# Recognizing a helical surface on a bacterial nucleotidyltransferase domain

A protein surface that mixes hydrocarbon, aromatic rings and charged groups poses a chemical problem. A partner gains by covering the nonpolar side chains, but pays for every polar group that it strips of water without offering a replacement. Here that surface is a largely helical site on a bacterial polymerase beta nucleotidyltransferase domain-containing protein, and the partner is a two-helix minibinder of 64 residues.

Target sequence: MCGKSSTLQRRKILGLTKTMLKYNKQKLNQIFKKHDVVFAYLFGSQVSGKTNSESDVDIAVYLDENCADFFKTRLTLIEKLQALFRKDVEVIILNEQKSIFFKFVIIKEGQVLFEQNHSKRVGFELETMRDYYDYQPFLRAYNYAYLERGLSKI

Starting binder: MTERQREYLEKLFALKRKYDRKKNAVLDDYKKNGGPVQVAMARYGKLQDEFNRRHEELFERYAQ

Predicted complex (target, then binder):
Amino acid sequence: MCGKSSTLQRRKILGLTKTMLKYNKQKLNQIFKKHDVVFAYLFGSQVSGKTNSESDVDIAVYLDENCADFFKTRLTLIEKLQALFRKDVEVIILNEQKSIFFKFVIIKEGQVLFEQNHSKRVGFELETMRDYYDYQPFLRAYNYAYLERGLSKI
Amino acid sequence: MTERQREYLEKLFALKRKYDRKKNAVLDDYKKNGGPVQVAMARYGKLQDEFNRRHEELFERYAQ
Repeated sequence: MCGKSSTLQRRKILGLTKTMLKYNKQKLNQIFKKHDVVFAYLFGSQVSGKTNSESDVDIAVYLDENCADFFKTRLTLIEKLQALFRKDVEVIILNEQKSIFFKFVIIKEGQVLFEQNHSKRVGFELETMRDYYDYQPFLRAYNYAYLERGLSKI
Repeated sequence: MTERQREYLEKLFALKRKYDRKKNAVLDDYKKNGGPVQVAMARYGKLQDEFNRRHEELFERYAQ
């Protein structure tokens, strides 16, 4: 009987990992709306299910492009969300995140926590999938040189 | 450019167009019908892996 390991793996595959994080959902939504958040993910230990009372809360947010100051907004979100969750909170600003692999992992392993604009969130996910699998931004700038190197061996 | 190099490029671009259409269909399906993003990611990744394998096979044929 091998049920425990299989159950966890199925939950992860289906994206149904239940977070043990307790919070006021209405207050969360108000904080995000007030502070220019378009969509947000919960990721890290709170999603993997390997939590304890001391686990940090890892949140990734995508801010409205008209947000005047991403840095101040990040600090304000940390303060407000720490009060809400009564835990240490880390906030990542997806708009400024340059690591394609990190964005891919957040989408793949995380859980949607909030969205105000569905099209923007789906667009971000599609762009990240293309970037991760196709290496599109780098390949477009690099593509001709890459092909020339391959051709030189033919 | 040699004729061999030209033929390789023609086949490579045809292969790329075929897989780009397949990958775009996966993204369009996710955009239109939703569902778990992990399923879309897996389908897209599988197509890219298939393209990479077929590209390697094509290159090996011409690099001989």

All structures and binding effects described here, however plausible, are computed rather than measured. Each variant is made from and compared with the reference, the best design so far, and its substitutions are carried forward only if predicted binding improves. Residues belong to the binder unless assigned to the target.

## R4A/L27D

In helix 1, R4 rests against target I154, and L27 against target L126, M129 and R130. According to the prediction, the R4A/L27D variant binds no differently from the reference. A4 only grazes target I154, while D27 keeps target L126 and forms a salt bridge with target R130. The ion pair may offset the lost packing.

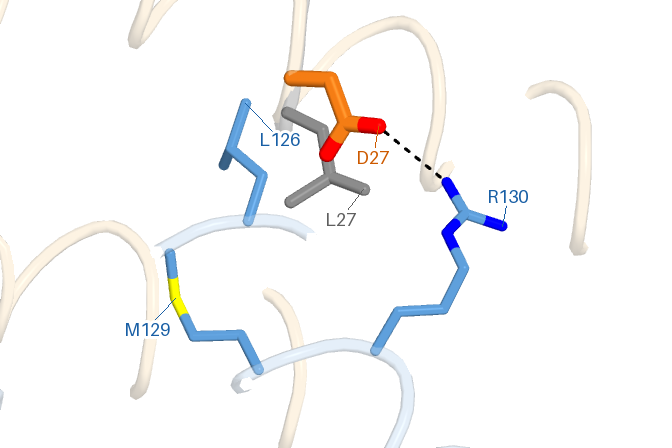
L27D beside target L126, M129 and R130, with the old side chain gray, the new one orange and target residues blue. The close-ups each come from a single predicted structure, whose polar contacts are dashed; some don't hold up in repeat predictions, and the text doesn't count them.

## Y8I/N24Y

Also in helix 1, Y8 covers target L151 and I154, and N24 brushes target R130. In the Y8I/N24Y variant, the predicted association is weaker than in the reference. No reliable pose emerges, so the contacts cannot explain the loss.

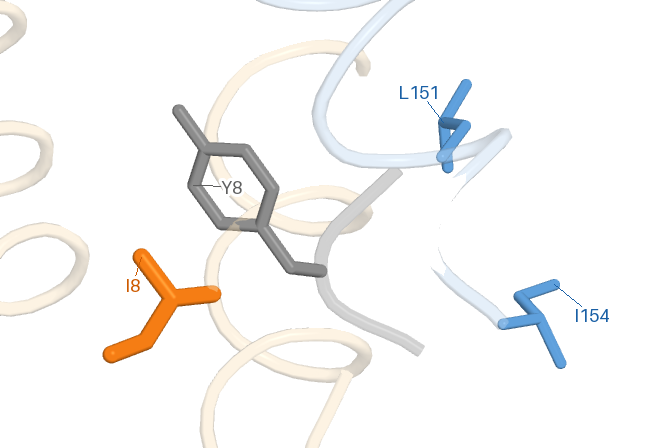
Y8I with target L151 and I154.

## L27F

L27 lies across target L126, M129 and R130. If L27F is engineered into this binder, the target is expected to find it an unchanged partner. The ring meets the same residues, suggesting that this patch accepts extra bulk without rewarding it.

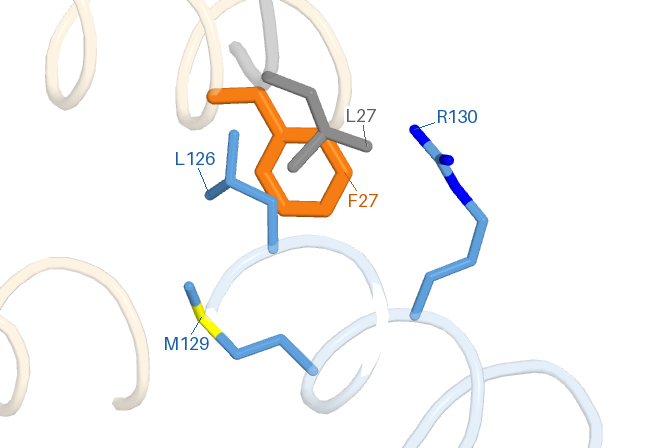
L27F with target L126, M129 and R130.

## Y62F/A63T

At the end of helix 2, Y62 contacts target I154, and A63 skims target K153 and I154. The Y62F/A63T variant is predicted to bind about as well as the reference. F62 preserves the ring's contact and T63 leans on target K153, so the tyrosine hydroxyl appears dispensable.

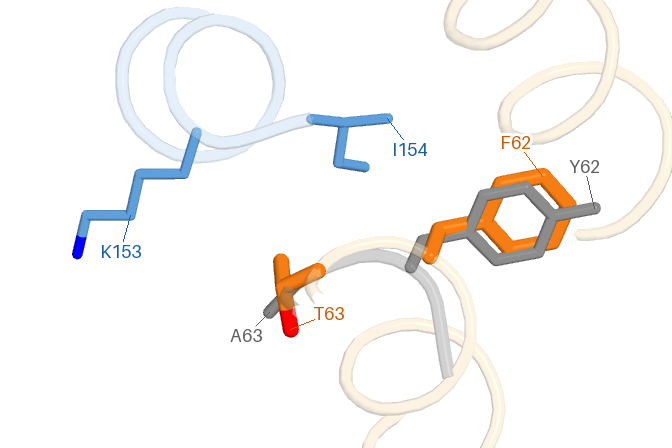
Y62F/A63T with target K153 and I154.

## H55F

H55, in helix 2, has no steady contact with the target. In the H55F variant, predicted binding is stronger, and it becomes the reference. F55 settles against target A141, probably because a nonpolar ring suits a methyl group better than polar imidazole does.

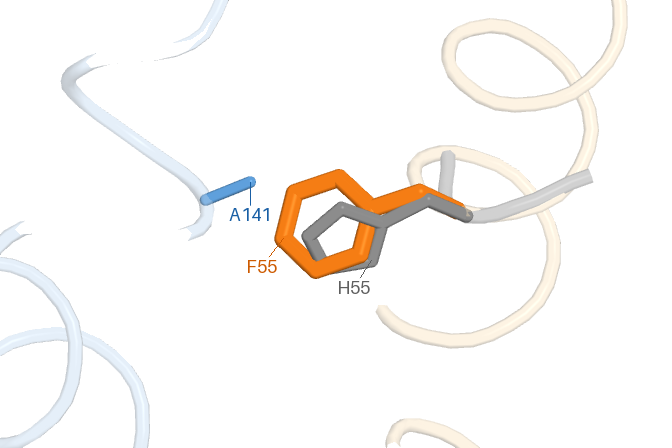
H55F with target A141.

## D20M/Y30L

In helix 1, D20 has no regular partner, whereas Y30 touches target V122 and L126 and hydrogen-bonds to target E125. With D20M/Y30L installed, the target is expected to find the binder a far looser partner. The variant cannot be placed reliably. Losing the tyrosine's ring and hydroxyl is a plausible cause, although D20M may contribute.

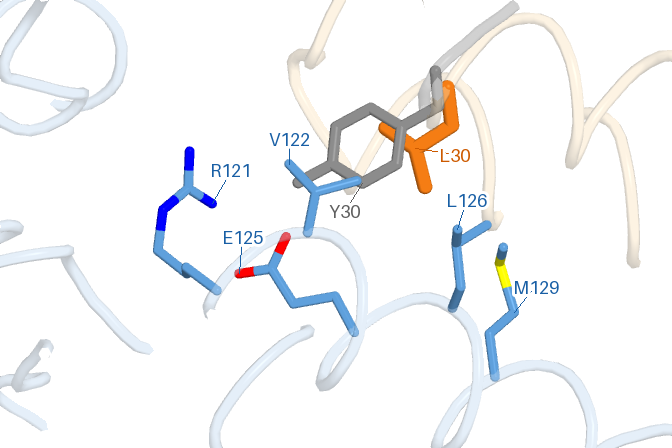
Y30L with target R121, V122, E125, L126 and M129.

## N24D/Y44M

N24 grazes target R130, while Y44, in helix 2, lies against target Y133 and D134 and hydrogen-bonds to the latter. According to the prediction, the N24D/Y44M variant binds far better, making it the new reference. M44 retains only target Y133, D24 still hardly reaches target R130, and K31, V37 and F55 gain packing. Flexible methionine may let the helices settle, or aspartate may complement the nearby positive charge; the effects are not separated.

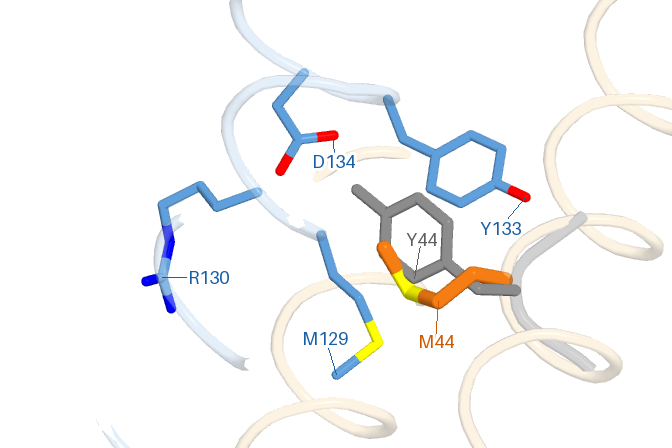
Y44M with target M129, R130, Y133 and D134.

## M41Q

M41, in helix 2, nestles among target F104, I107, K108 and M129. In the M41Q variant, the computed interaction is weaker than in the reference. Q41 hydrogen-bonds to the backbone of target F104 but loses target I107. The new bond probably fails to repay the cost of dehydrating an amide in nonpolar surroundings.

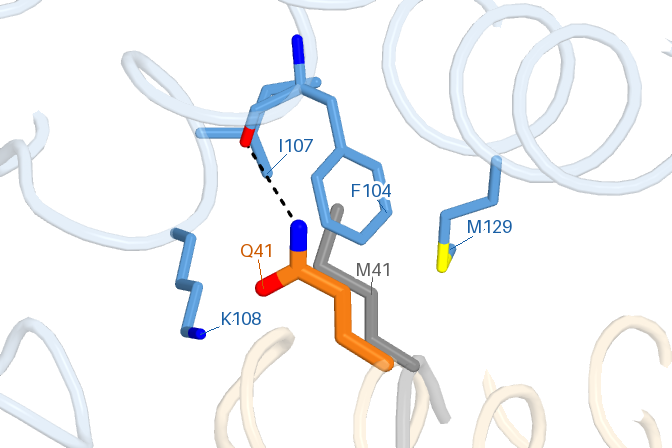
M41Q with target F104, I107, K108 and M129.

## M41Y

M41Y replaces the same methionine, amid target F104, I107, K108 and M129, with an aromatic residue. The target is expected to find this binder a far looser partner. No dependable pose is found; a rigid, bulky ring may not fit where a flexible chain does.

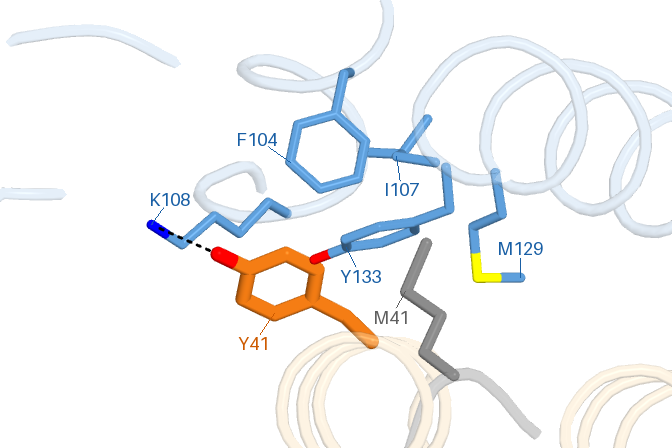
M41Y with target F104, I107, K108, M129 and Y133.

## Y30N/Q38V/M44G

Y30 engages target V122, E125 and M129; in helix 2, Q38 hydrogen-bonds to the backbone of target K108, and M44 touches target Y133. The Y30N/Q38V/M44G variant is predicted to bind far worse than the reference. Its placement is uncertain. Stripping away packing and hydrogen-bonding groups together probably explains the loss, but no single substitution can be blamed.

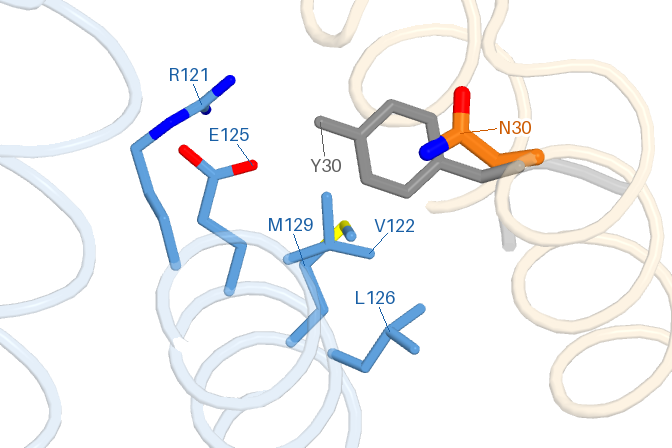
Y30N, with the variant laid onto the earlier pose, beside target R121, V122, E125, L126 and M129.

## D24E/N52K

D24 scarcely reaches target R130, and N52, in helix 2, has no steady partner. In the D24E/N52K variant, modelled binding is stronger, and both substitutions enter the reference. E24 forms a salt bridge with target R130, K52 lies against target F138, and F51 gains target L139. Either glutamate's longer reach or lysine's hydrocarbon stem could be responsible.

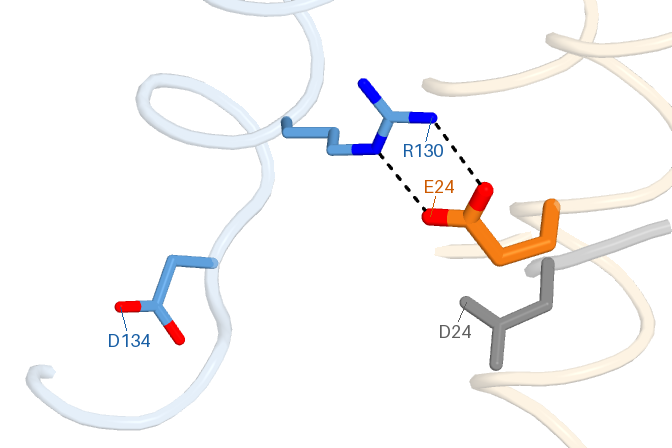
D24E with target R130 and D134.

## K23H

K23, in helix 1, hydrogen-bonds to the backbone of target Y133 and runs alongside target Y135. If K23H is introduced, the target is expected to find the binder a looser partner. H23 merely brushes target Y133, and F51 loses target L139. Histidine seems too short to reproduce lysine's contacts.

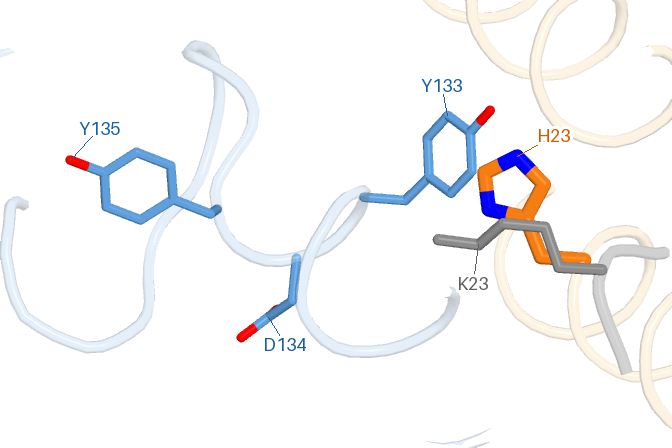
K23H with target Y133, D134 and Y135.

## Q5V/F51M

Q5, in helix 1, touches target L151 and I154, while F51, in helix 2, meets target Y135, F138 and L139. According to the prediction, the Q5V/F51M variant binds worse than the reference. The binder shifts: V5 has no steady contact, M51 moves to target P137, and R4, Y8 and Y62 release target I154. The ring may have helped fix the pose, though Q5V could also matter.

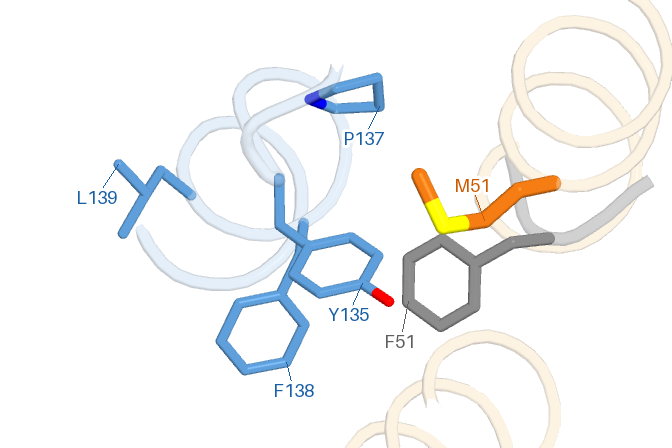
F51M with target Y135, P137, F138 and L139.

## K23Q/Q38R

K23 and Q38 hydrogen-bond to the target backbone at Y133 and K108, respectively. In the K23Q/Q38R variant, the predicted association is far weaker than in the reference. Q23 keeps its backbone bond and adds a hydrogen bond to target Y135, whereas R38 touches target L16 and K108 without the former bond. That loss, repulsion from target K108, or removal of the charge at position 23 could each contribute.

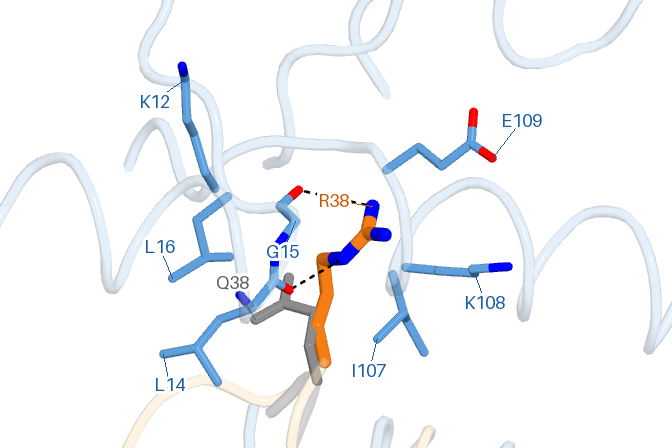
Q38R with nearby target residues, including L16, I107, K108 and E109.

## E24D

E24 pairs with target R130. If E24D is engineered into this binder, the target is expected to find it an essentially unchanged partner. D24 has no steady contact, so the salt bridge appears to add little. By inference, N52K is the likelier source of the gain from D24E/N52K.

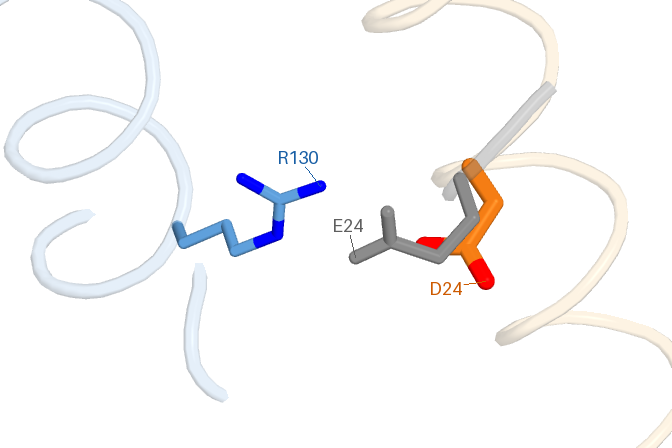
E24D with target R130.

## R4Y/D20L/M44L

R4 contacts target I154, D20 skims target Y135, and M44 rests on target Y133. The R4Y/D20L/M44L variant is predicted to bind worse than the reference. L44 reaches target M129 and Y133, but Y4 and L20 find no steady partners. Y8, F51 and Y62 lose packing, which may outweigh the new contacts of Y19 and K23 with target Y133.

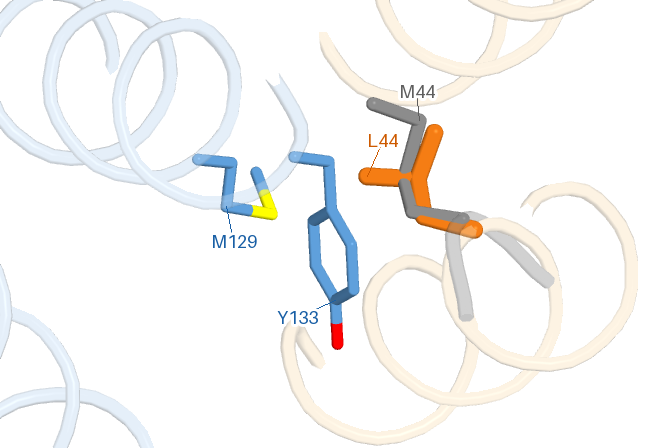
M44L with target M129 and Y133.

## Y62G

Y62 lies against target I154. In the Y62G variant, computed binding is about as strong as in the reference. That contact disappears, as does a backbone hydrogen bond between Q64 and target K153, suggesting that this end of the helix contributes little.

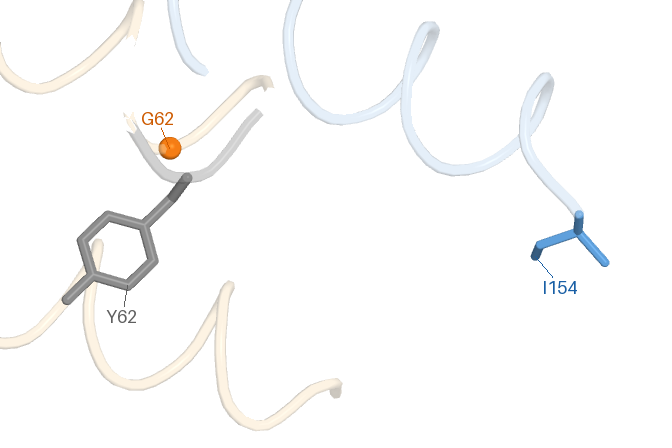
Y62G with target I154.

## Y8D/F13I/E56S

Y8 touches target I154, while F13 in helix 1 and E56 in helix 2 lack steady contacts. With Y8D/F13I/E56S installed, the target is expected to find the binder a tighter partner, and the variant becomes the reference. D8 disengages, I13 fits against target Y144, E148 and L151, and S56 hydrogen-bonds to target Y142. R6, E10 and K16 also gain contacts. Helix 1 may be better seated, but the gain belongs to the substitutions as a set.

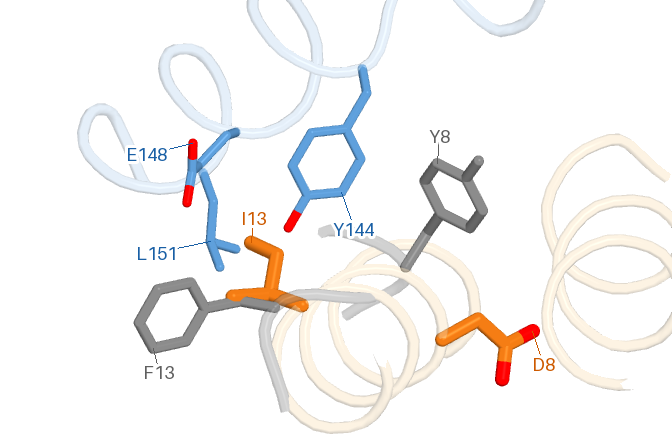
Y8D/F13I, with the earlier binder laid onto the new pose, beside target Y144, E148 and L151.

## M1Q/F59W

M1, in the amino-terminal loop, touches target I154, and F59, in helix 2, meets target Y142 and L147. According to the prediction, the M1Q/F59W variant binds much as the reference does. Q1 has no steady contact, and W59 keeps target Y142 while exchanging target L147 for target A141, apparently an even trade.

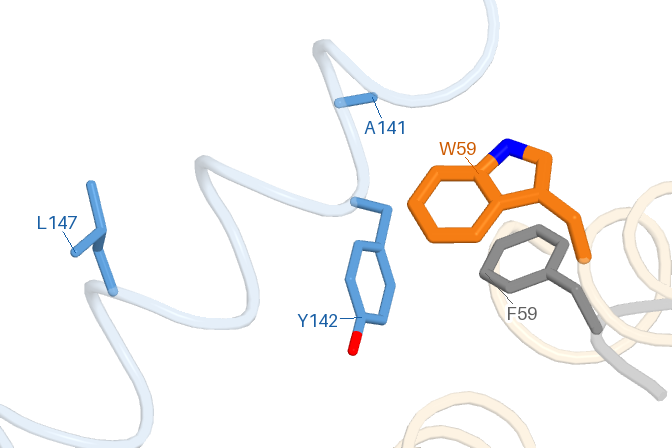
F59W with target A141, Y142 and L147.

## The resulting design

The best design overall carries Y8D/F13I/N24E/Y44M/N52K/H55F/E56S. It is predicted to bind far better than the starting binder, and its interface is modelled with confidence.

Final binder: MTERQREDLEKLIALKRKYDRKKEAVLDDYKKNGGPVQVAMARMGKLQDEFKRRFSELFERYAQ

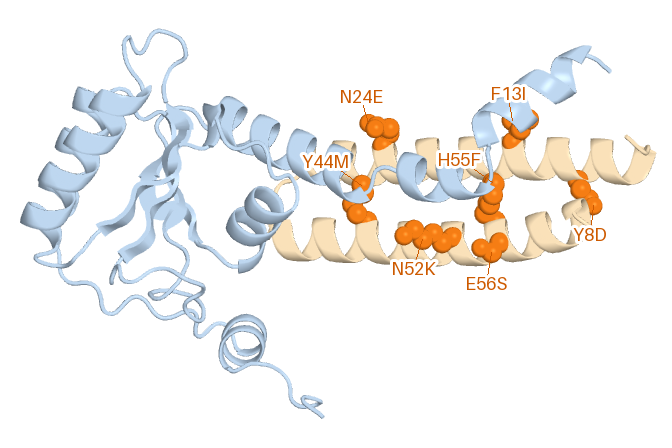
The whole final complex, with the target pale blue, the binder pale orange and side chains that differ from the start as orange spheres.

## What this target wants from a binder

The predictions favor a flexible, nonpolar side chain at position 41, where methionine outperforms glutamine and tyrosine amid target F104, I107, K108 and M129. They also favor lysine over histidine at 23, reaching the backbone of target Y133, and phenylalanine at 55, which ends up among target F138, L139, Y142 and Y144.

Evidence from combined substitutions is less direct. It supports tyrosine at 30 and glutamine at 38 for their hydrogen bonds, along with methionine at 44, phenylalanine at 51 and lysine at 52 against the target's aromatic rings. Isoleucine at 13 and serine at 56, introduced with aspartate at 8, extend the interface.

The predictions argue against an amide or a bulky ring at 41, and counsel caution in removing the hydrogen-bonding groups at 30 and 38. They show little return from enlarging residues 27 or 59, or from the salt bridge at 24, and position 62 can lose its side chain at no evident cost.